# Shaping a minibinder against mouse Ephrin-A1

The surface of mouse Ephrin-A1 covered by this minibinder combined two kinds of terrain: strands that mixed aromatic and charged side chains, and a neighbouring loop rich in hydrophobic ones. The binder met it with three helices in a chain of 76 residues.

Target sequence: ADRHIVFWNSSNPKFREEDYTVHVQLNDYLDIICPHYEDDSVADAAMERYTLYMVEHQEYVACQPQSKDQVRWNCNRPSAKHGPEKLSEKFQRFTPFILGKEFKEGHSYYYISKPIYHQESQCLKLKVTVNGKITHNPQAHVNPQEKRLQADDPEVQVLHSIGYS

Starting binder: QLRFASEEDEWDFEVHYQEFQRMGPDFSLEQEERGLEESHRRYRNLRGEDGRRFLESQRSARRALRQFRREMRRRQ

Backbone model:
């Protein structure tokens, strides 16, 4: 299983793309890293803080959540001593976790944010596509020279963090 | 000191911690344990790779919950 990383802040140039997309396989992890400030060079009022929502496509397009039930995480501790807070999603079809979401191959899932205290006009939003296992239905199943499906996006680095307060 | 048998166990510990933070006053270790038991019943009939992967994931989540309980007790 692979671990993918998204830095959730306005300085990340990936968010300027219209459809910043991360491609995962089933059973991969995604860490959404909250803004974090190690020193006092950034005024507290200027620190970015976000409510993160997992939404449907229409809310993603509009950058507008429908209800508080869509809240997935709060990035509200930008000065935590132990390092940045993060939301970790496990992209499994069948989850053992009470608040876990279940994900299907070939489907896309959407995250947006709203600033908590700071002013932000940019919509930070993310599409996550769970790649299908393409076994190609069996119309040509005996041919041994079949082209293999390539991995989509290997740019994510694996990080470990034990962040809590 | 917390020690994890694998990176996946450490990730699952963090997921339990996230549930703790999200549930706030509604959180309890008993609820987490019931959740794992309920998931096991819900998916006991999965076959093949789905069954193997779910069982592996559930074992990791259980090991992580034991470590999380230890951490919660240390904080008393």

All structures and binding effects described here were computed, not measured. Each candidate was built on the template, meaning the best design so far, and its mutations carried forward only if it became the new template.

## 1. E19L

E19L left predicted binding about the same. In helix 1, the glutamate had touched target F97 and hydrogen-bonded to the backbone of target I98 and L99. Leucine, whose side chain cannot form such bonds, kept only the F97 contact as the binder shifted, suggesting that the bonds were dispensable here.

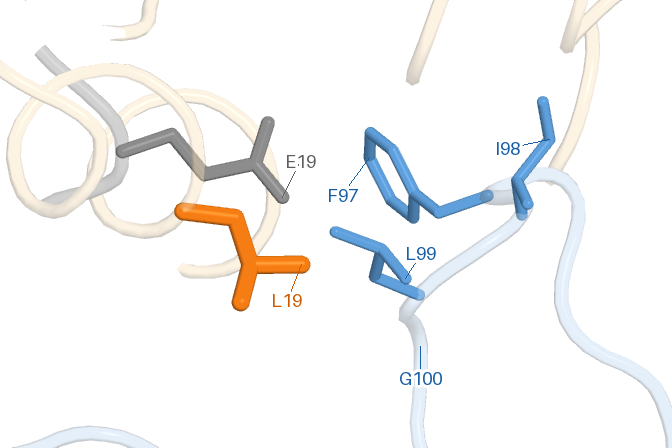
E19L beside target F97, I98 and L99, with the old side chain gray, the new one orange and target residues blue. In every panel, a dashed line is a polar contact in that particular model; only those that persist from model to model count as bonds in the text.

## 2. R22M+Q31E+R53E+E56R

R22M+Q31E+R53E+E56R was predicted to bind worse. Position 22 lost its hydrogen bond to the target's R72 backbone, and position 31 let go of target I98. In helix 3, binder E53 gained a salt bridge to target K90, but binder R56 brought a positive charge near the same lysine, possibly offsetting it.

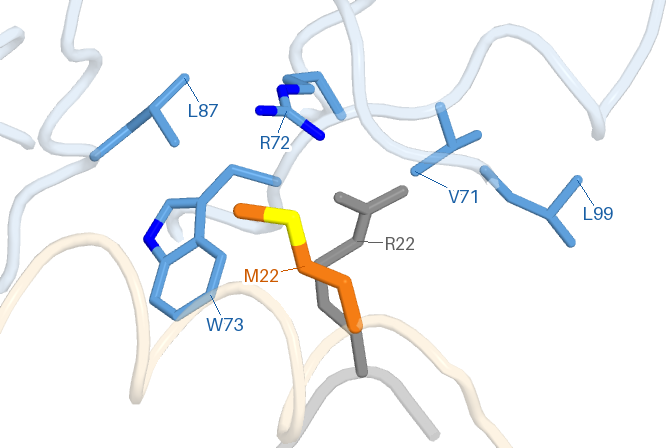
R22M with target R72, W73 and L99.

## 3. R53S

R53S made little difference to expected affinity. The arginine had rested against target N27, which the short serine only grazed in a shifted pose. A long side chain seemed unnecessary there.

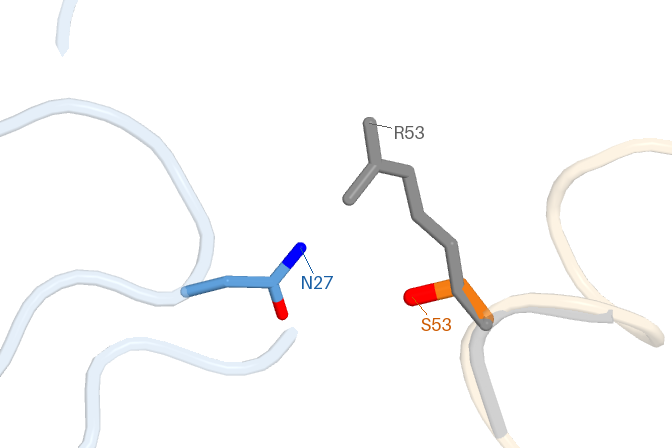
R53S beside target N27, with the old binder overlaid on the new pose.

## 4. E14T+E19L

The modelled interface deteriorated with E14T+E19L. Position 14 exchanged its salt bridge to target K86 for contact with target V158, position 19 lost its bonds to the loop backbone, and the binder adopted a different pose. Since E19L alone had been neutral, the cost probably came from E14T or the combination.

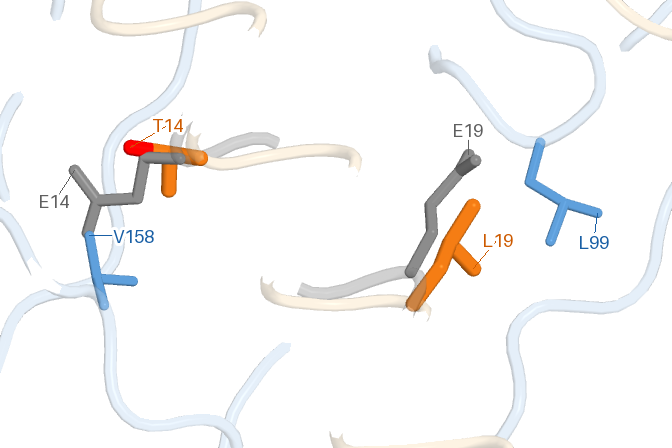
E14T+E19L with target L99 and V158, the old binder overlaid on the new pose.

## 5. R53Q

R53Q was expected to reduce affinity. Glutamine hydrogen-bonded to target N27, where arginine had simply made contact, while the pose shifted and binder Q58 lost target P96. Given that serine had been tolerated, the local contacts did not explain the decline.

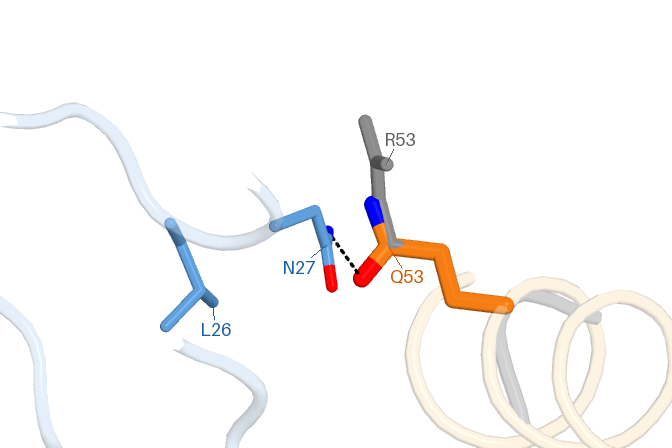
R53Q near target L26 and N27, the old binder overlaid on the new pose.

## 6. W11H+E14L+Q18R+S39Q

W11H+E14L+Q18R+S39Q was predicted to bind slightly better and became the template. At position 11, tryptophan had lain against target R3 and Y29; the smaller histidine settled among target Y29, S88 and K90. In helix 2, glutamine at 39 reached further than serine, adding target F97, I98 and a hydrogen bond to the T95 backbone. Positions 14 and 18 both gave up polar links to target K86. No single mutation could be credited.

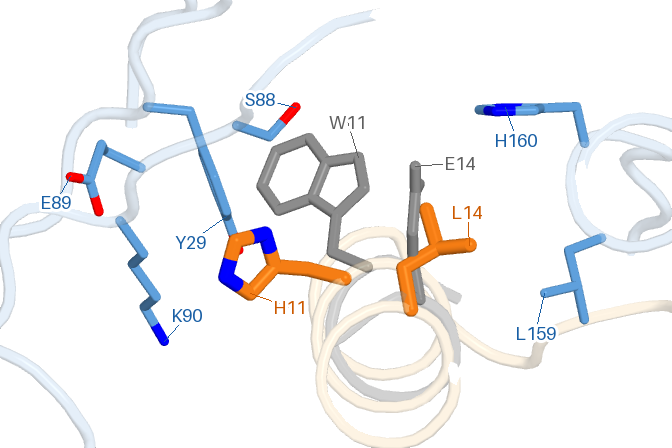
W11H and E14L with target Y29, S88, K90 and H160, the old binder overlaid on the new pose.

## 7. R18Q+R22E+G35S+D50E

Predicted affinity held steady with R18Q+R22E+G35S+D50E. Glutamine at 18 regained its hydrogen bond to the target's K86 backbone, and serine at 35 leaned on target I98, although binder E38 lost that contact. Position 22 went from marginal contact to nothing lasting, and position 50 stayed against target F94.

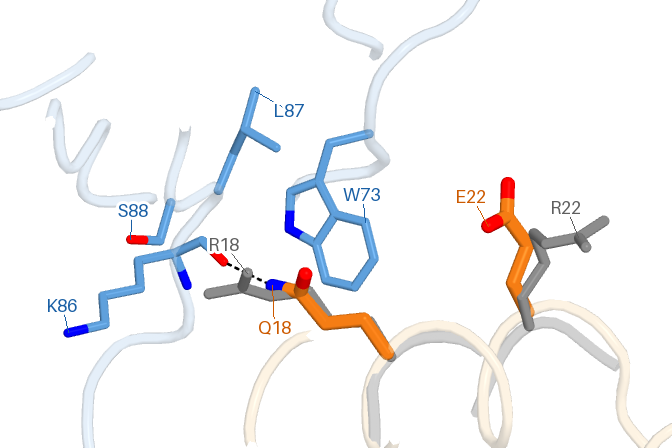
R18Q and R22E near target W73 and K86, the old binder overlaid on the new pose.

## 8. R22L

The modelled interface improved with R22L, making it the new template. Arginine had only brushed target L99, whereas leucine sat against target W73, whose broad ring suits a nonpolar partner. The accompanying shift may also have helped: binder Y17 reached that tryptophan, binder E10 formed a salt bridge with target K86, and binder H11 hydrogen-bonded to the target's S88 backbone.

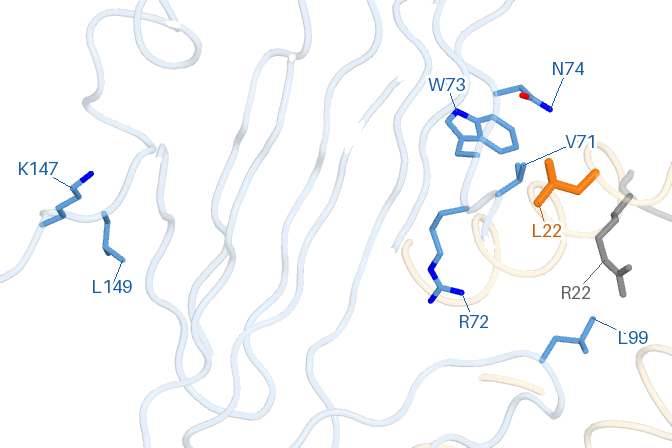
R22L with target R72, W73 and L99.

## 9. E38Q

E38Q was predicted to bind about as well as the template. Both side chains lay against target I98, so this contact apparently did not depend on charge.

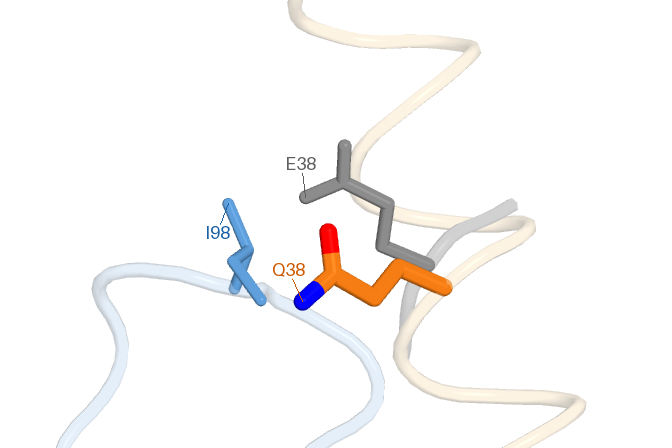
E38Q beside target I98.

## 10. D12L+Y17H+E19M+F54V

D12L+Y17H+E19M+F54V was expected to reduce affinity sharply. Binder Y17 had contacted target W73 and hydrogen-bonded to target R77 and E85; the shorter histidine lost those bonds. Valine at 54 kept target F94 but lost P96, while positions 12 and 19 retained their loop contacts. Shrinking the aromatic side chains was a plausible cause, though neither change was tested alone.

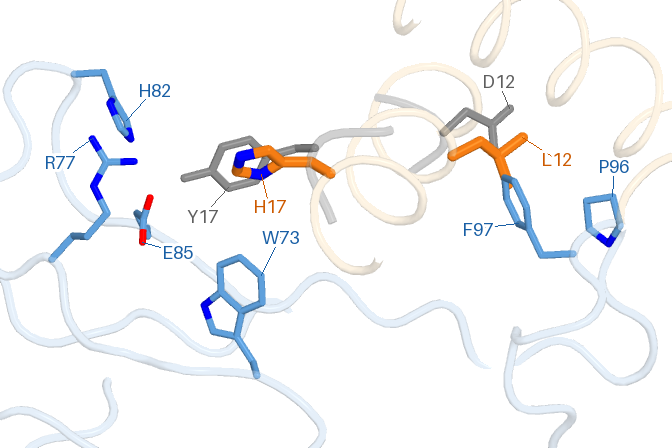
Y17H and D12L with target W73, R77, E85 and F97.

## 11. Q21R

Q21R left expected affinity essentially unchanged. Arginine kept glutamine's contact with target W73 and added a hydrogen bond to target N76 and a salt bridge to target E85. However, it approached the positive target R77, and binder E19 and L22 lost contacts, perhaps cancelling the gains.

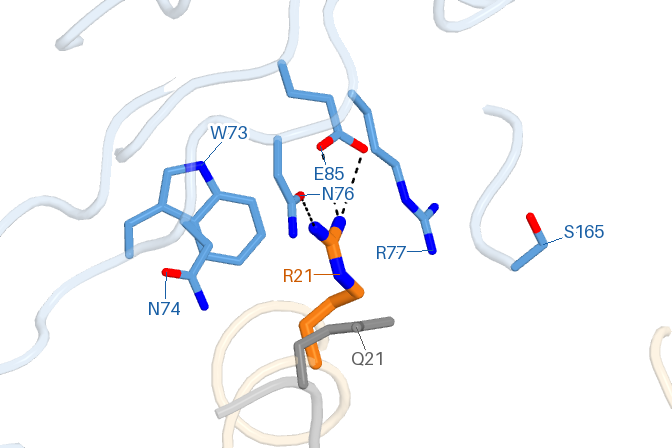
Q21R among target W73, N76, R77 and E85.

## 12. H11W+Q21D

With H11W+Q21D, the design was predicted to bind far worse. The bulky tryptophan lay toward the target's N-terminus, giving up histidine's hydrogen bonds to target S88. Aspartate at 21 lost hold of target W73, and salt bridges to target K86 and K90 disappeared as the binder moved. Either mutation could have been responsible.

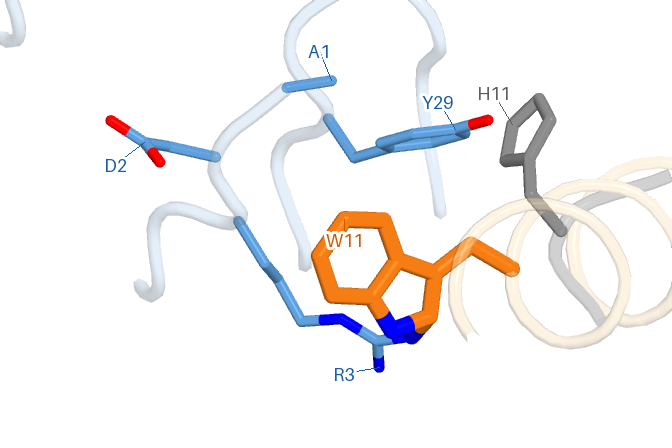
H11W with target A1, D2, R3 and Y29, the old binder overlaid on the new pose.

## 13. H11R+G35S

The modelled interface deteriorated severely with H11R+G35S. Arginine found a salt bridge to target D153 but abandoned target S88 and sat near the positive target R3. Serine at 35 hydrogen-bonded to the target's P96 backbone. Because G35S had been tolerated within candidate 7, H11R was the likelier cause.

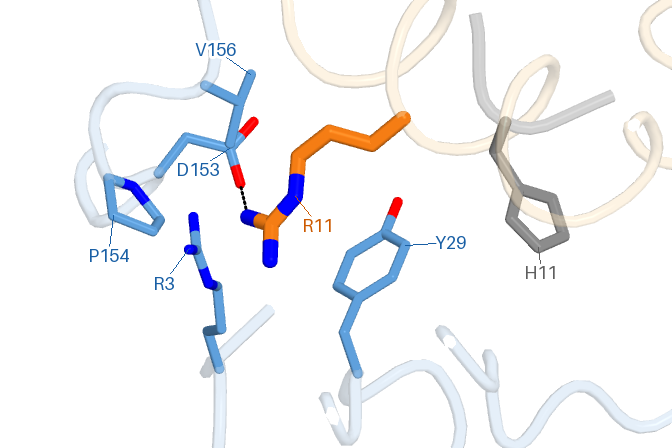
H11R with target R3, Y29 and D153, the old binder overlaid on the new pose.

## 14. D12N+Q21R

D12N+Q21R was expected to enhance affinity and became the template. Binder R21 again added bonds to target N76 and E85, while asparagine at 12 touched target F97 just as aspartate had. Q21R alone had been neutral, which pointed to D12N, by itself or together with the arginine. The contacts did not show why, though a neutral amide may be easier to bury beside an aromatic ring than a carboxylate.

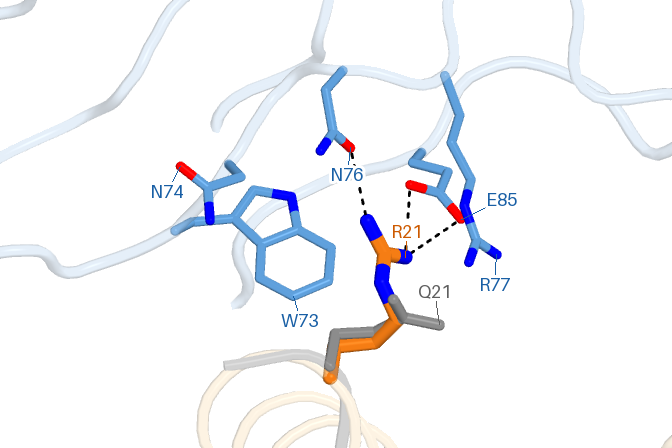
Q21R with target W73, N76, R77 and E85.

## 15. E8M+Q39Y+L46Q+D50F

Predicted binding was far worse for E8M+Q39Y+L46Q+D50F. Methionine at 8 removed a salt bridge to target K90. Tyrosine at 39 lost the hydrogen bond to the target's T95 backbone, along with target F97 and I98. Glutamine at 46 left target F94, although phenylalanine at 50 still touched it. The damage may have been shared among these losses.

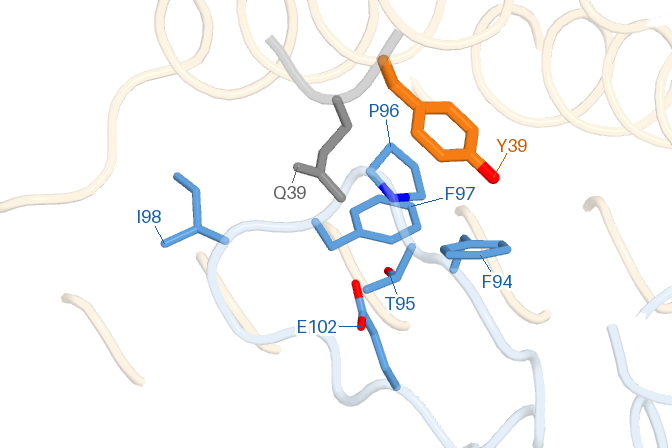
Q39Y beside the target loop from F94 to I98.

## 16. H11Q+R18F+R21T+G35W

H11Q+R18F+R21T+G35W was predicted to bind worse. Glutamine at 11 preserved the hydrogen bonds to target S88, phenylalanine at 18 spread over target W73 and L87, and tryptophan at 35 engaged the hydrophobic loop. Yet threonine at 21 lost the bonds to target N76 and E85, and the shifted binder lost others to target K86 and R77. Added aromatic contact apparently did not compensate.

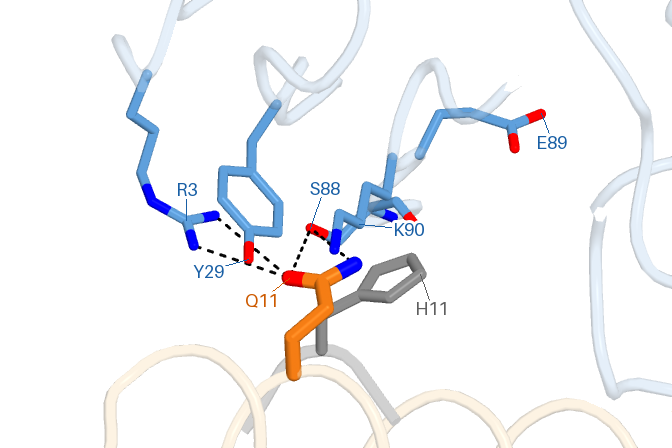
H11Q with target R3, Y29 and S88.

## 17. E7W+H11N+H16I+A61I

E7W+H11N+H16I+A61I had little effect on predicted affinity. Tryptophan at 7 traded a salt bridge with target R3 for broader contact, and asparagine at 11 maintained the hydrogen bonds to target S88. Both isoleucines kept their predecessors' loop contacts, including target F97. The template stayed in place.

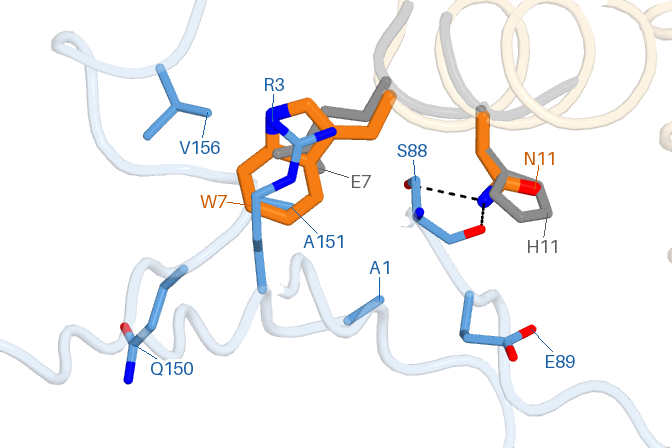
E7W and H11N with target R3, S88 and V156, the old binder overlaid on the new pose.

## What Ephrin-A1 wanted from a binder

The best design overall was candidate 14, predicted to bind far better than the start. It carried W11H+D12N+E14L+Q18R+Q21R+R22L+S39Q.

Final binder: QLRFASEEDEHNFLVHYREFRLMGPDFSLEQEERGLEEQHRRYRNLRGEDGRRFLESQRSARRALRQFRREMRRRQ

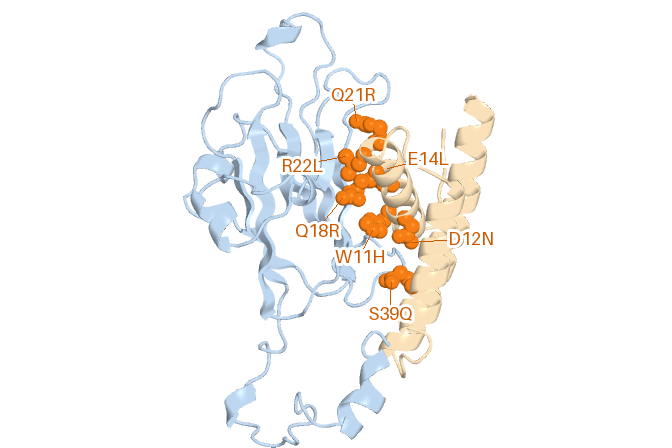
The final complex, with the target pale blue, the binder pale orange and side chains that differ from the start as orange spheres.

Along the strands, the predictions favored a modestly sized polar residue at binder position 11 that could hydrogen-bond to target S88, as histidine did. Around target W73 they favored leucine at 22, tyrosine at 17 and, when paired with asparagine at 12, arginine at 21. Binder E8 and E10 complemented target K90 and K86.

On the target loop from F94 to I98, the favored design supplied nonpolar or aromatic surfaces through binder V15, H16, L36, Y43, L46, F54 and A61. Binder N12 offered a neutral neighbour to target F97, and binder Q39 bonded to the loop's backbone.

The predictions disfavored combinations that replaced histidine at 11 with tryptophan or arginine, shrank the aromatics at 17 and 54, or put tyrosine at 39 while removing the charge at 8. Overall, they favored keeping the strands and the loop engaged together, since a new contact often came at the price of another elsewhere.